The binder covers a patch of a gammaproteobacterial DsrE family protein where a helix lies beside the edge of a β-sheet, exposing nonpolar side chains and strand backbone, with charged residues around the rim. Every structure and every change in binding described here comes from computation, with no laboratory measurement.

Target sequence: MGETLHYHRILLVRARPGSDASLRGQRRVEAWRNEKARMLVFFHGEGVEHADGEPSTAWRRLAGWHGVSLAVCSGSWIRRHDQPPPEPFVLSSLVEFWNVAIDAREVACFGVADDG

Starting binder, a 94-residue minibinder: NNPDYISSAEILRRFLKKAITEALEEGKTSVKEIAEALKEFLKEIKKEFEEEGEDDEEEENAIEFFEVFVEFAEIMKENDEDAFGVLVDKILNR

Predicted complex (target, then binder):
Amino acid sequence: MGETLHYHRILLVRARPGSDASLRGQRRVEAWRNEKARMLVFFHGEGVEHADGEPSTAWRRLAGWHGVSLAVCSGSWIRRHDQPPPEPFVLSSLVEFWNVAIDAREVACFGVADDG
Amino acid sequence: NNPDYISSAEILRRFLKKAITEALEEGKTSVKEIAEALKEFLKEIKKEFEEEGEDDEEEENAIEFFEVFVEFAEIMKENDEDAFGVLVDKILNR
Repeated sequence: MGETLHYHRILLVRARPGSDASLRGQRRVEAWRNEKARMLVFFHGEGVEHADGEPSTAWRRLAGWHGVSLAVCSGSWIRRHDQPPPEPFVLSSLVEFWNVAIDAREVACFGVADDG
Repeated sequence: NNPDYISSAEILRRFLKKAITEALEEGKTSVKEIAEALKEFLKEIKKEFEEEGEDDEEEENAIEFFEVFVEFAEIMKENDEDAFGVLVDKILNR
């Protein structure tokens, strides 16, 4: 029997790995850590590349903390990859995402630096 | 302490509720019609944000979240209309 997960904080990462925006996202997770609250990091669009290869190392370390969950948009991932993402990244639908996101207390988006 | 502060989450909920409420008041009830209304609303809030100088980080975050919601609605107009309707009800009620 599983508990329904509730997230007080949701971080939407749309920026590619290595961008200034994605680095700010990692710093935001570090700043938002709170042993009493759950955080969801949702990777969308080009942000799904954070789950592929070397970029995932820093995120996997952060997911080792209690209350940090990593989800990858299934549509965005499937358009780019033939294999499932590695653990601890979990595919999540936009329906699942929005059902938890509309109740979040805080949200932040690290969407879009054109890394020029 | 800033009494004028509004979080990105609250701005997003206000955008979603306003856009959906306006669409329903115009008689738009199908997912297709609501998705189109959301796209128009997105254009409006982006234009206003640009005209205001693009200086509110919380609003910028909310607009980016809203854009992902528009993409979601576009997907749902050919898929699970019931699941979308349940989510719309949640948005309108809180």

The binder's third helix lies across the patch, flanked by its first and fourth. Mutations always refer to the binder, and each trial is built on and compared with the running best, initially the starting design.

Against the target, K90L makes for a worse predicted binder. In the fourth helix, K90 hydrogen-bonds to target N99 and rests against I102. Leucine keeps the nonpolar contact but cannot make the hydrogen bond, which may explain the loss. Binder E64 also loses its salt bridge to target R14.

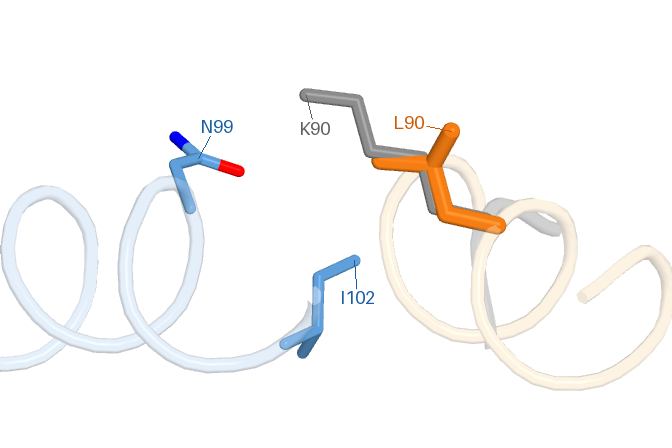
K90L beside target N99 and I102, with the old side chain gray, the new one orange and target residues blue. Each close-up shows one of several predicted models, with close polar atoms joined by dashes; a bond that most other predictions lack is treated as absent in the text.

When introduced into this binder, L12E/E64K/F65R/K90H severely impairs predicted binding, and no reliable complex emerges. Charges replace binder L12, which touches target W98, and F65, which sits among target I10, L12, F97, W98 and V107 to C109. E64K also puts a positive charge by target R14. Burying charge is probably costly, though the mutations cannot be separated.

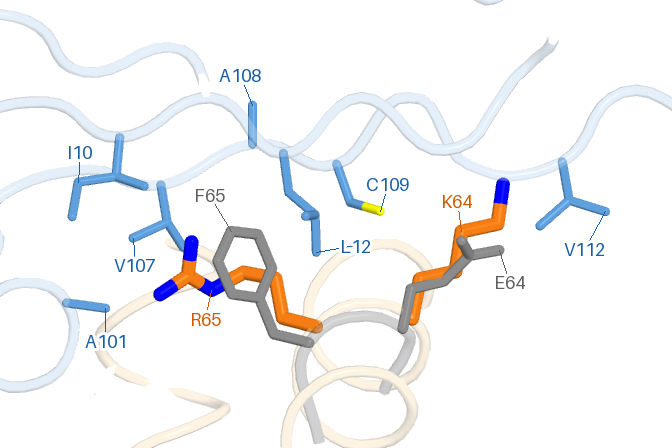
F65R and E64K, overlaid on the earlier pose, near target I10, L12, V107 and C109.

The S8N/E64I mutant shows diminished binding in the model. N8, in the first helix, gains a hydrogen bond to the backbone of target V107. I64 still touches target C109 but cannot pair with R14, and binder E67 loses its bridge to that arginine too, plausibly outweighing the gain.

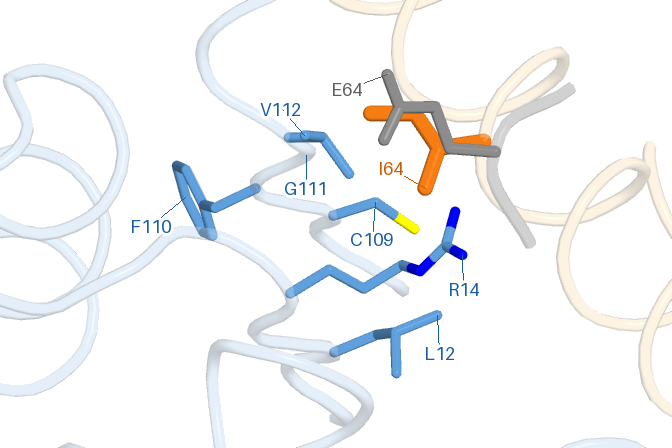
E64I near target L12, R14 and C109.

E64I/I91K makes for a far worse predicted binder, with no dependable placement. I91, in the fourth helix, normally lies against target I102. Since the previous E64I variant still docked, suspicion falls on the lysine, a charge at a nonpolar contact.

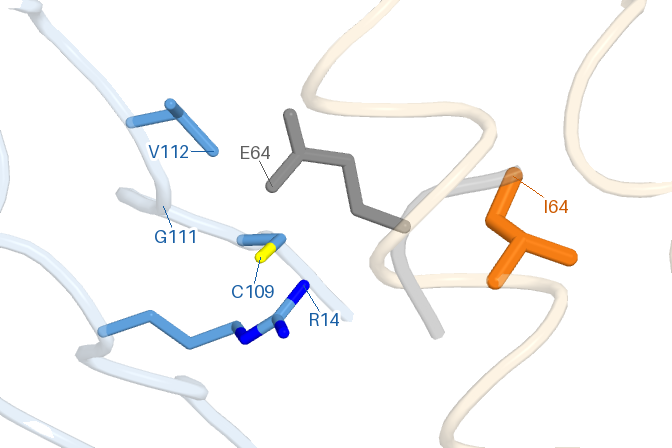
E64I, overlaid on the earlier pose, near target R14 and C109.

Introducing F65W/V68Q impairs modelled binding. Tryptophan reaches the same target residues as phenylalanine, while Q68 hydrogen-bonds to target R14 and gives up valine's contact with H44. Binder E64 and E67 both lose their bridges to R14. Extra bulk and polarity may fit poorly at the center of the third helix.

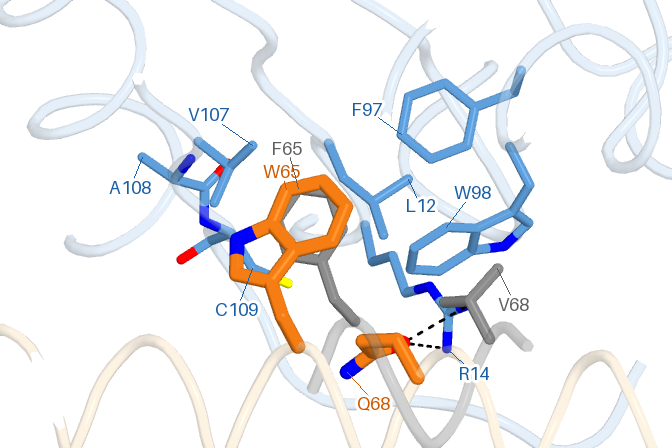
F65W and V68Q among target L12, R14, W98 and C109.

With N61T/G85M, predicted binding is enhanced, and this becomes the running best. In the third helix, threonine trades asparagine's hydrogen bond to the target C109 backbone for packing against V107, while keeping A108. Its methyl group may suit this strand. M85 has no lasting target contact but could stabilize the fourth helix, so the credit is uncertain. The gain comes despite losing the E64 and E67 bridges to target R14.

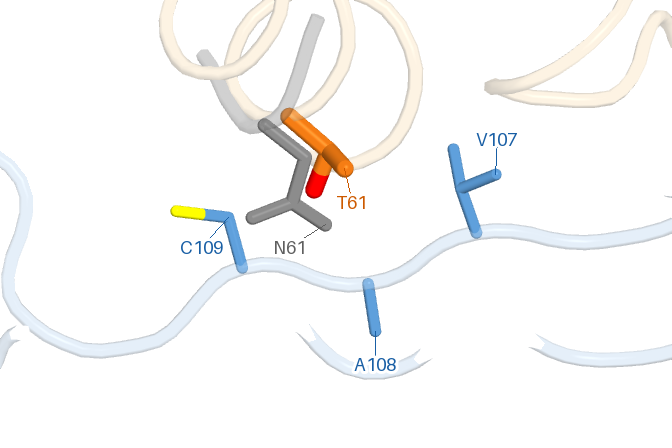
N61T beside target V107, A108 and C109.

F72L/L87D gives a much poorer binder in the prediction, which finds no convincing arrangement. F72 covers target L94, V95 and W98, and L87 meets W98, N99 and I102. A smaller side chain and a new carboxylate probably undermine the cover over this largely hydrophobic helix face.

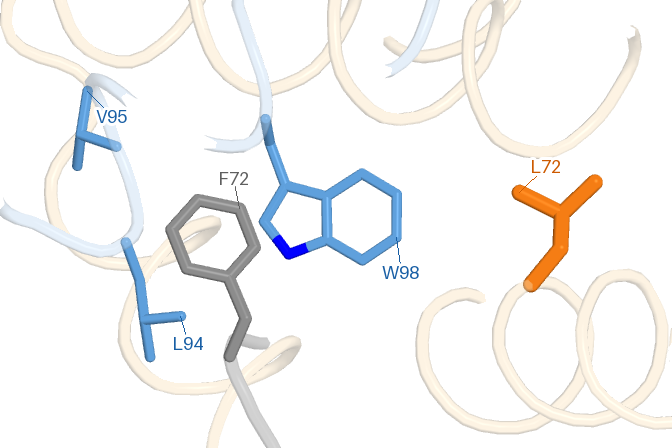
F72L, overlaid on the earlier pose, beside target L94, V95 and W98.

In this binder, S7G/I91K sharply impairs predicted binding and leaves the docking unresolved. S7, in a loop, only grazes target R105, so replacing the isoleucine against target I102 is again the likelier cause, although lysine is not tested alone.

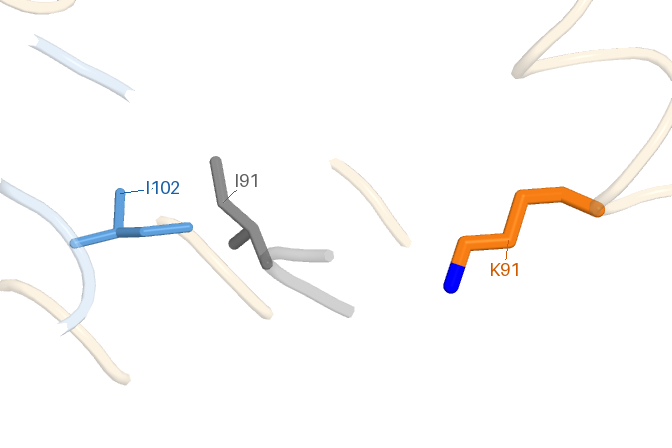
I91K, overlaid on the earlier pose, beside target I102.

For the R13A/F69W/L87A/I91K mutant, computed binding is greatly diminished, without a trustworthy complex. Alanines remove R13's hydrogen bonds to the backbone of target I102 and A104 and shorten L87, while F69W enlarges a ring touching target W98. With I91K also present, little can be inferred about each.

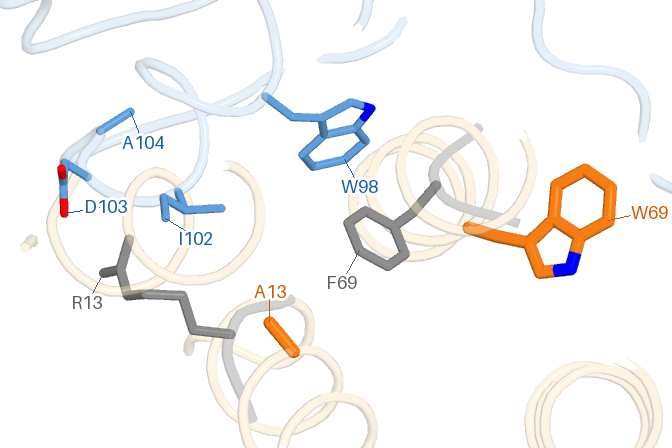
F69W and R13A, overlaid on the earlier pose, near target W98, I102 and A104.

E64F alone makes for a far worse predicted binder, whose position becomes uncertain. In the running best, E64 only touches target C109, so a lost salt bridge does not explain this. A bulky ring may be unwelcome on the rim near target R14.

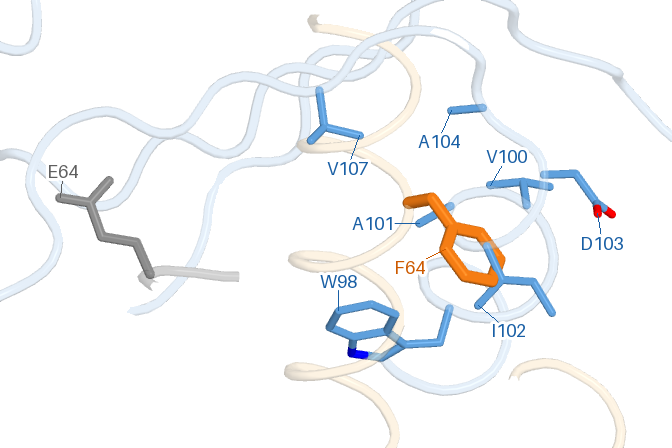
E64F, overlaid on the earlier pose, with target W98, I102 and V107.

When introduced, L87I improves predicted binding and is carried forward. Isoleucine stays against target W98 and N99 but lets go of I102. Elsewhere, binder E67 regains its bridge to target R14 and V68 touches H44. The local contacts do not explain the gain, though the different branching may seat the binder better.

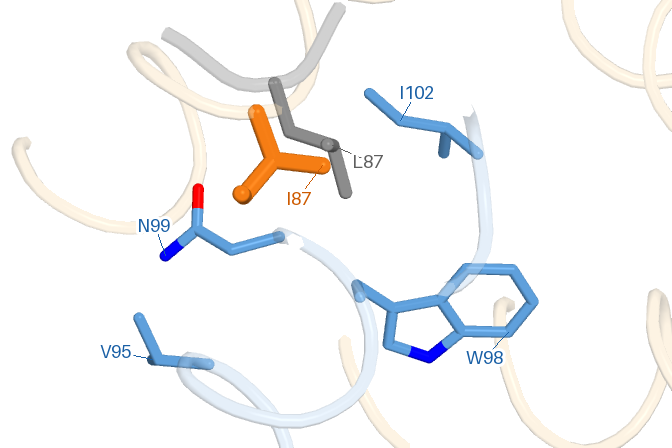
L87I beside target V95, W98, N99 and I102.

The K32A/I34L/M76A/K90R mutant has enhanced binding in the model and becomes the running best. Arginine keeps lysine's contacts with target N99 and I102, adding a hydrogen bond to the N99 backbone and a salt bridge to D103, as its broad guanidinium group allows. A76 gives up methionine's contact with target V95, which binder D80 and A83 now reach. Positions 32 and 34, in the second helix, make no persistent target contact. R90 is an appealing explanation, but it is not isolated.

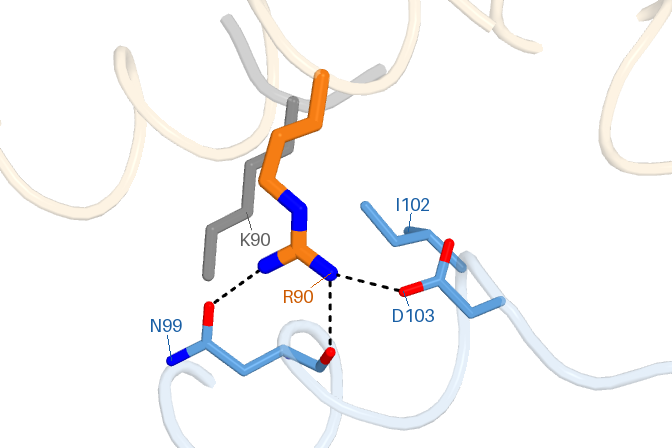
K90R beside target N99, I102 and D103.

Against the target, L16M leaves predicted binding about the same and is not kept. Methionine reaches from the first helix onto target W98, which leucine only brushes, but the added contact brings no evident benefit.

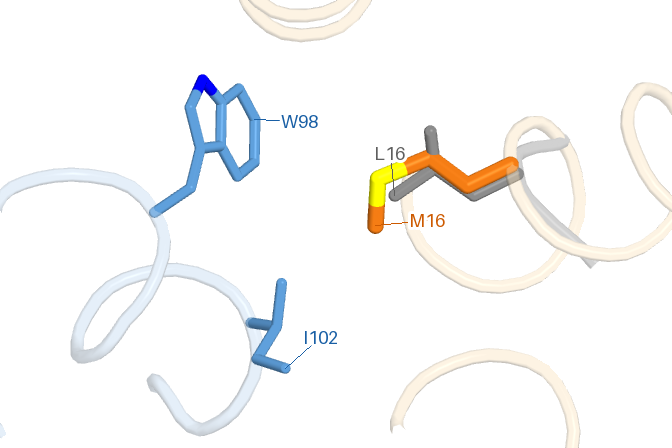
L16M near target W98 and I102.

Adding A9V/F65L impairs predicted binding. V9 touches target V107 just as alanine does. L65 retains V107 and C109 but loses target I10, L12, F97, W98 and A108, suggesting that leucine is too small to fill this hydrophobic site.

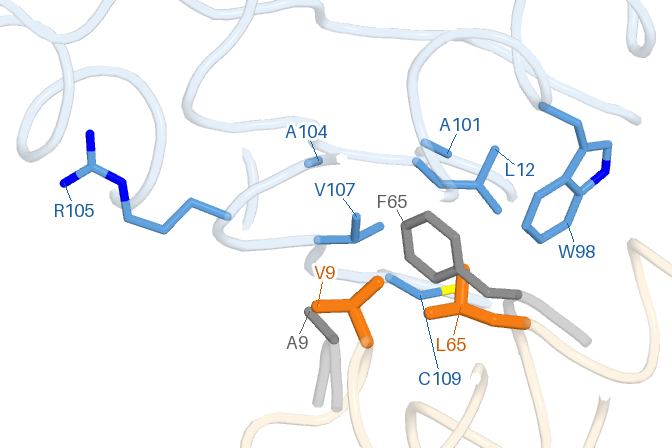
F65L and A9V near target L12, W98, V107 and C109.

In the T61N/F65Q mutant, modelled binding is heavily diminished. The restored asparagine touches only target C109, whereas threonine by now spans V107 to C109, and Q65 retains only V107. A polar amide is probably a poor substitute for the buried ring, and the reversion may add to the loss.

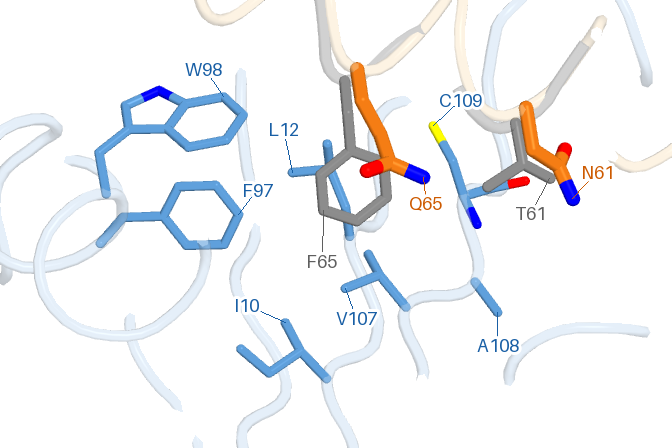
F65Q and T61N among target I10, L12, W98, V107 and C109.

E71Q/I87Y makes for a worse binder in the prediction. Q71, in the third helix, keeps the hydrogen bond to target H44 but leaves L94. Y87 preserves isoleucine's packing and hydrogen-bonds to the target backbone at V95 and N99, while binder R90 loses its own bond to the N99 backbone. The tyrosine may compete with that arginine.

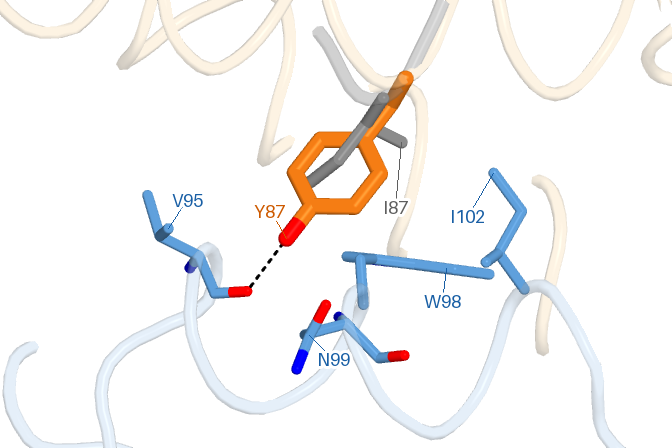
I87Y beside target V95, W98, N99 and I102.

Introducing L12R/R13K/E67A/I87Y greatly impairs predicted binding, and the binder shifts. R12 abandons target W98 for backbone hydrogen bonds at A101, I102 and A104. K13 exchanges a bond to the target A104 backbone for a bridge to D103, A67 cannot pair with R14, and Y87 leaves I102. The new polar contacts apparently do not repay the disturbed fit.

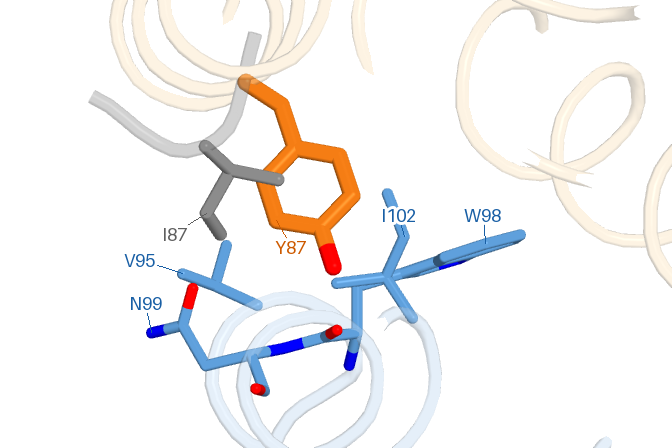
I87Y with target V95, W98, N99 and I102.

With T61V/F69Y/E71Y/A83F, computed binding falls steeply and no credible complex forms. V61 removes a hydroxyl by the target strand, Y69 adds one by W98, and large rings replace E71 at target H44 and A83 at V95. Crowding is plausible, but no single cause can be assigned.

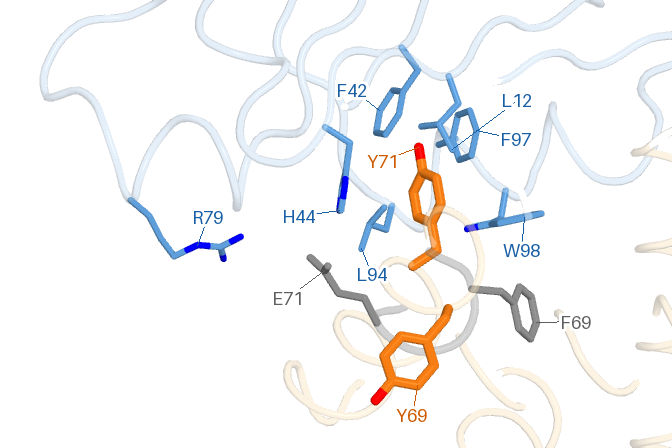
E71Y and F69Y, overlaid on the earlier pose, near target H44, L94 and W98.

I75V/D82G makes for an essentially unchanged predicted binder and is not kept. Either residue at position 75 only skims target L94, and position 82 has no sustained target contact, consistent with a tolerant periphery.

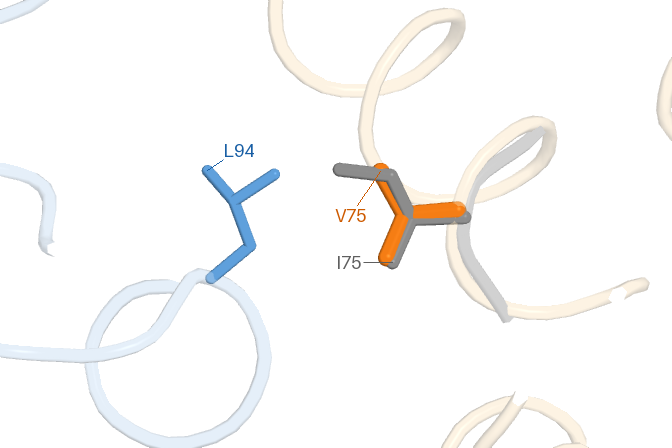
I75V beside target L94.

The best design overall carries K32A/I34L/N61T/M76A/G85M/L87I/K90R. It is predicted to bind far better than the start, with a confidently modelled interface.

Final sequence: NNPDYISSAEILRRFLKKAITEALEEGKTSVAELAEALKEFLKEIKKEFEEEGEDDEEEETAIEFFEVFVEFAEIAKENDEDAFMVIVDRILNR

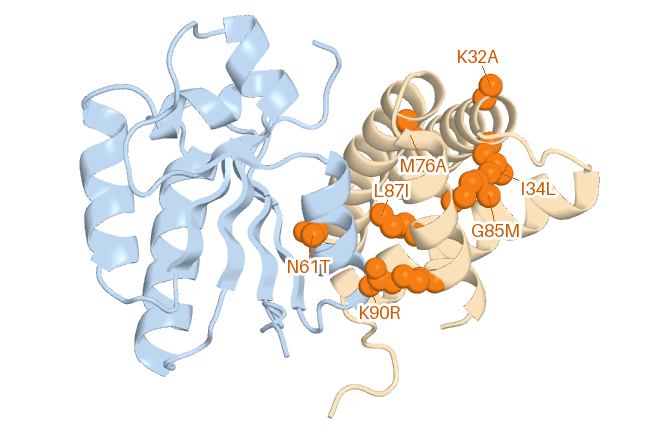
The final complex, with the target pale blue, the binder pale orange and side chains that differ from the start as orange spheres.

The predictions favor a hydrophobic center built around target W98 and the adjoining strands. Binder F65 fills the site between them, and every variant replacing it fares worse, though always alongside other mutations. Binder L12, V68, F69 and F72 complete the cover of W98. Isoleucine is preferred to leucine at 87, and the best design keeps I91 against target I102 and a compact T61 along V107 to C109.

At the rim, the predictions favor complementary polar side chains: arginine at binder 90 for target N99 and D103, R13 for the A104 backbone, and glutamates at 64 and 67 near R14 and at 71 near H44. The R14 bridges come and go, so they seem secondary to the overall fit. The modelled outcomes argue against charge in the hydrophobic center or at 91, a smaller or polar residue at 65, leucine at 90, bulky rings at 64 or 87, and new hydrogen bonds gained at the expense of central packing.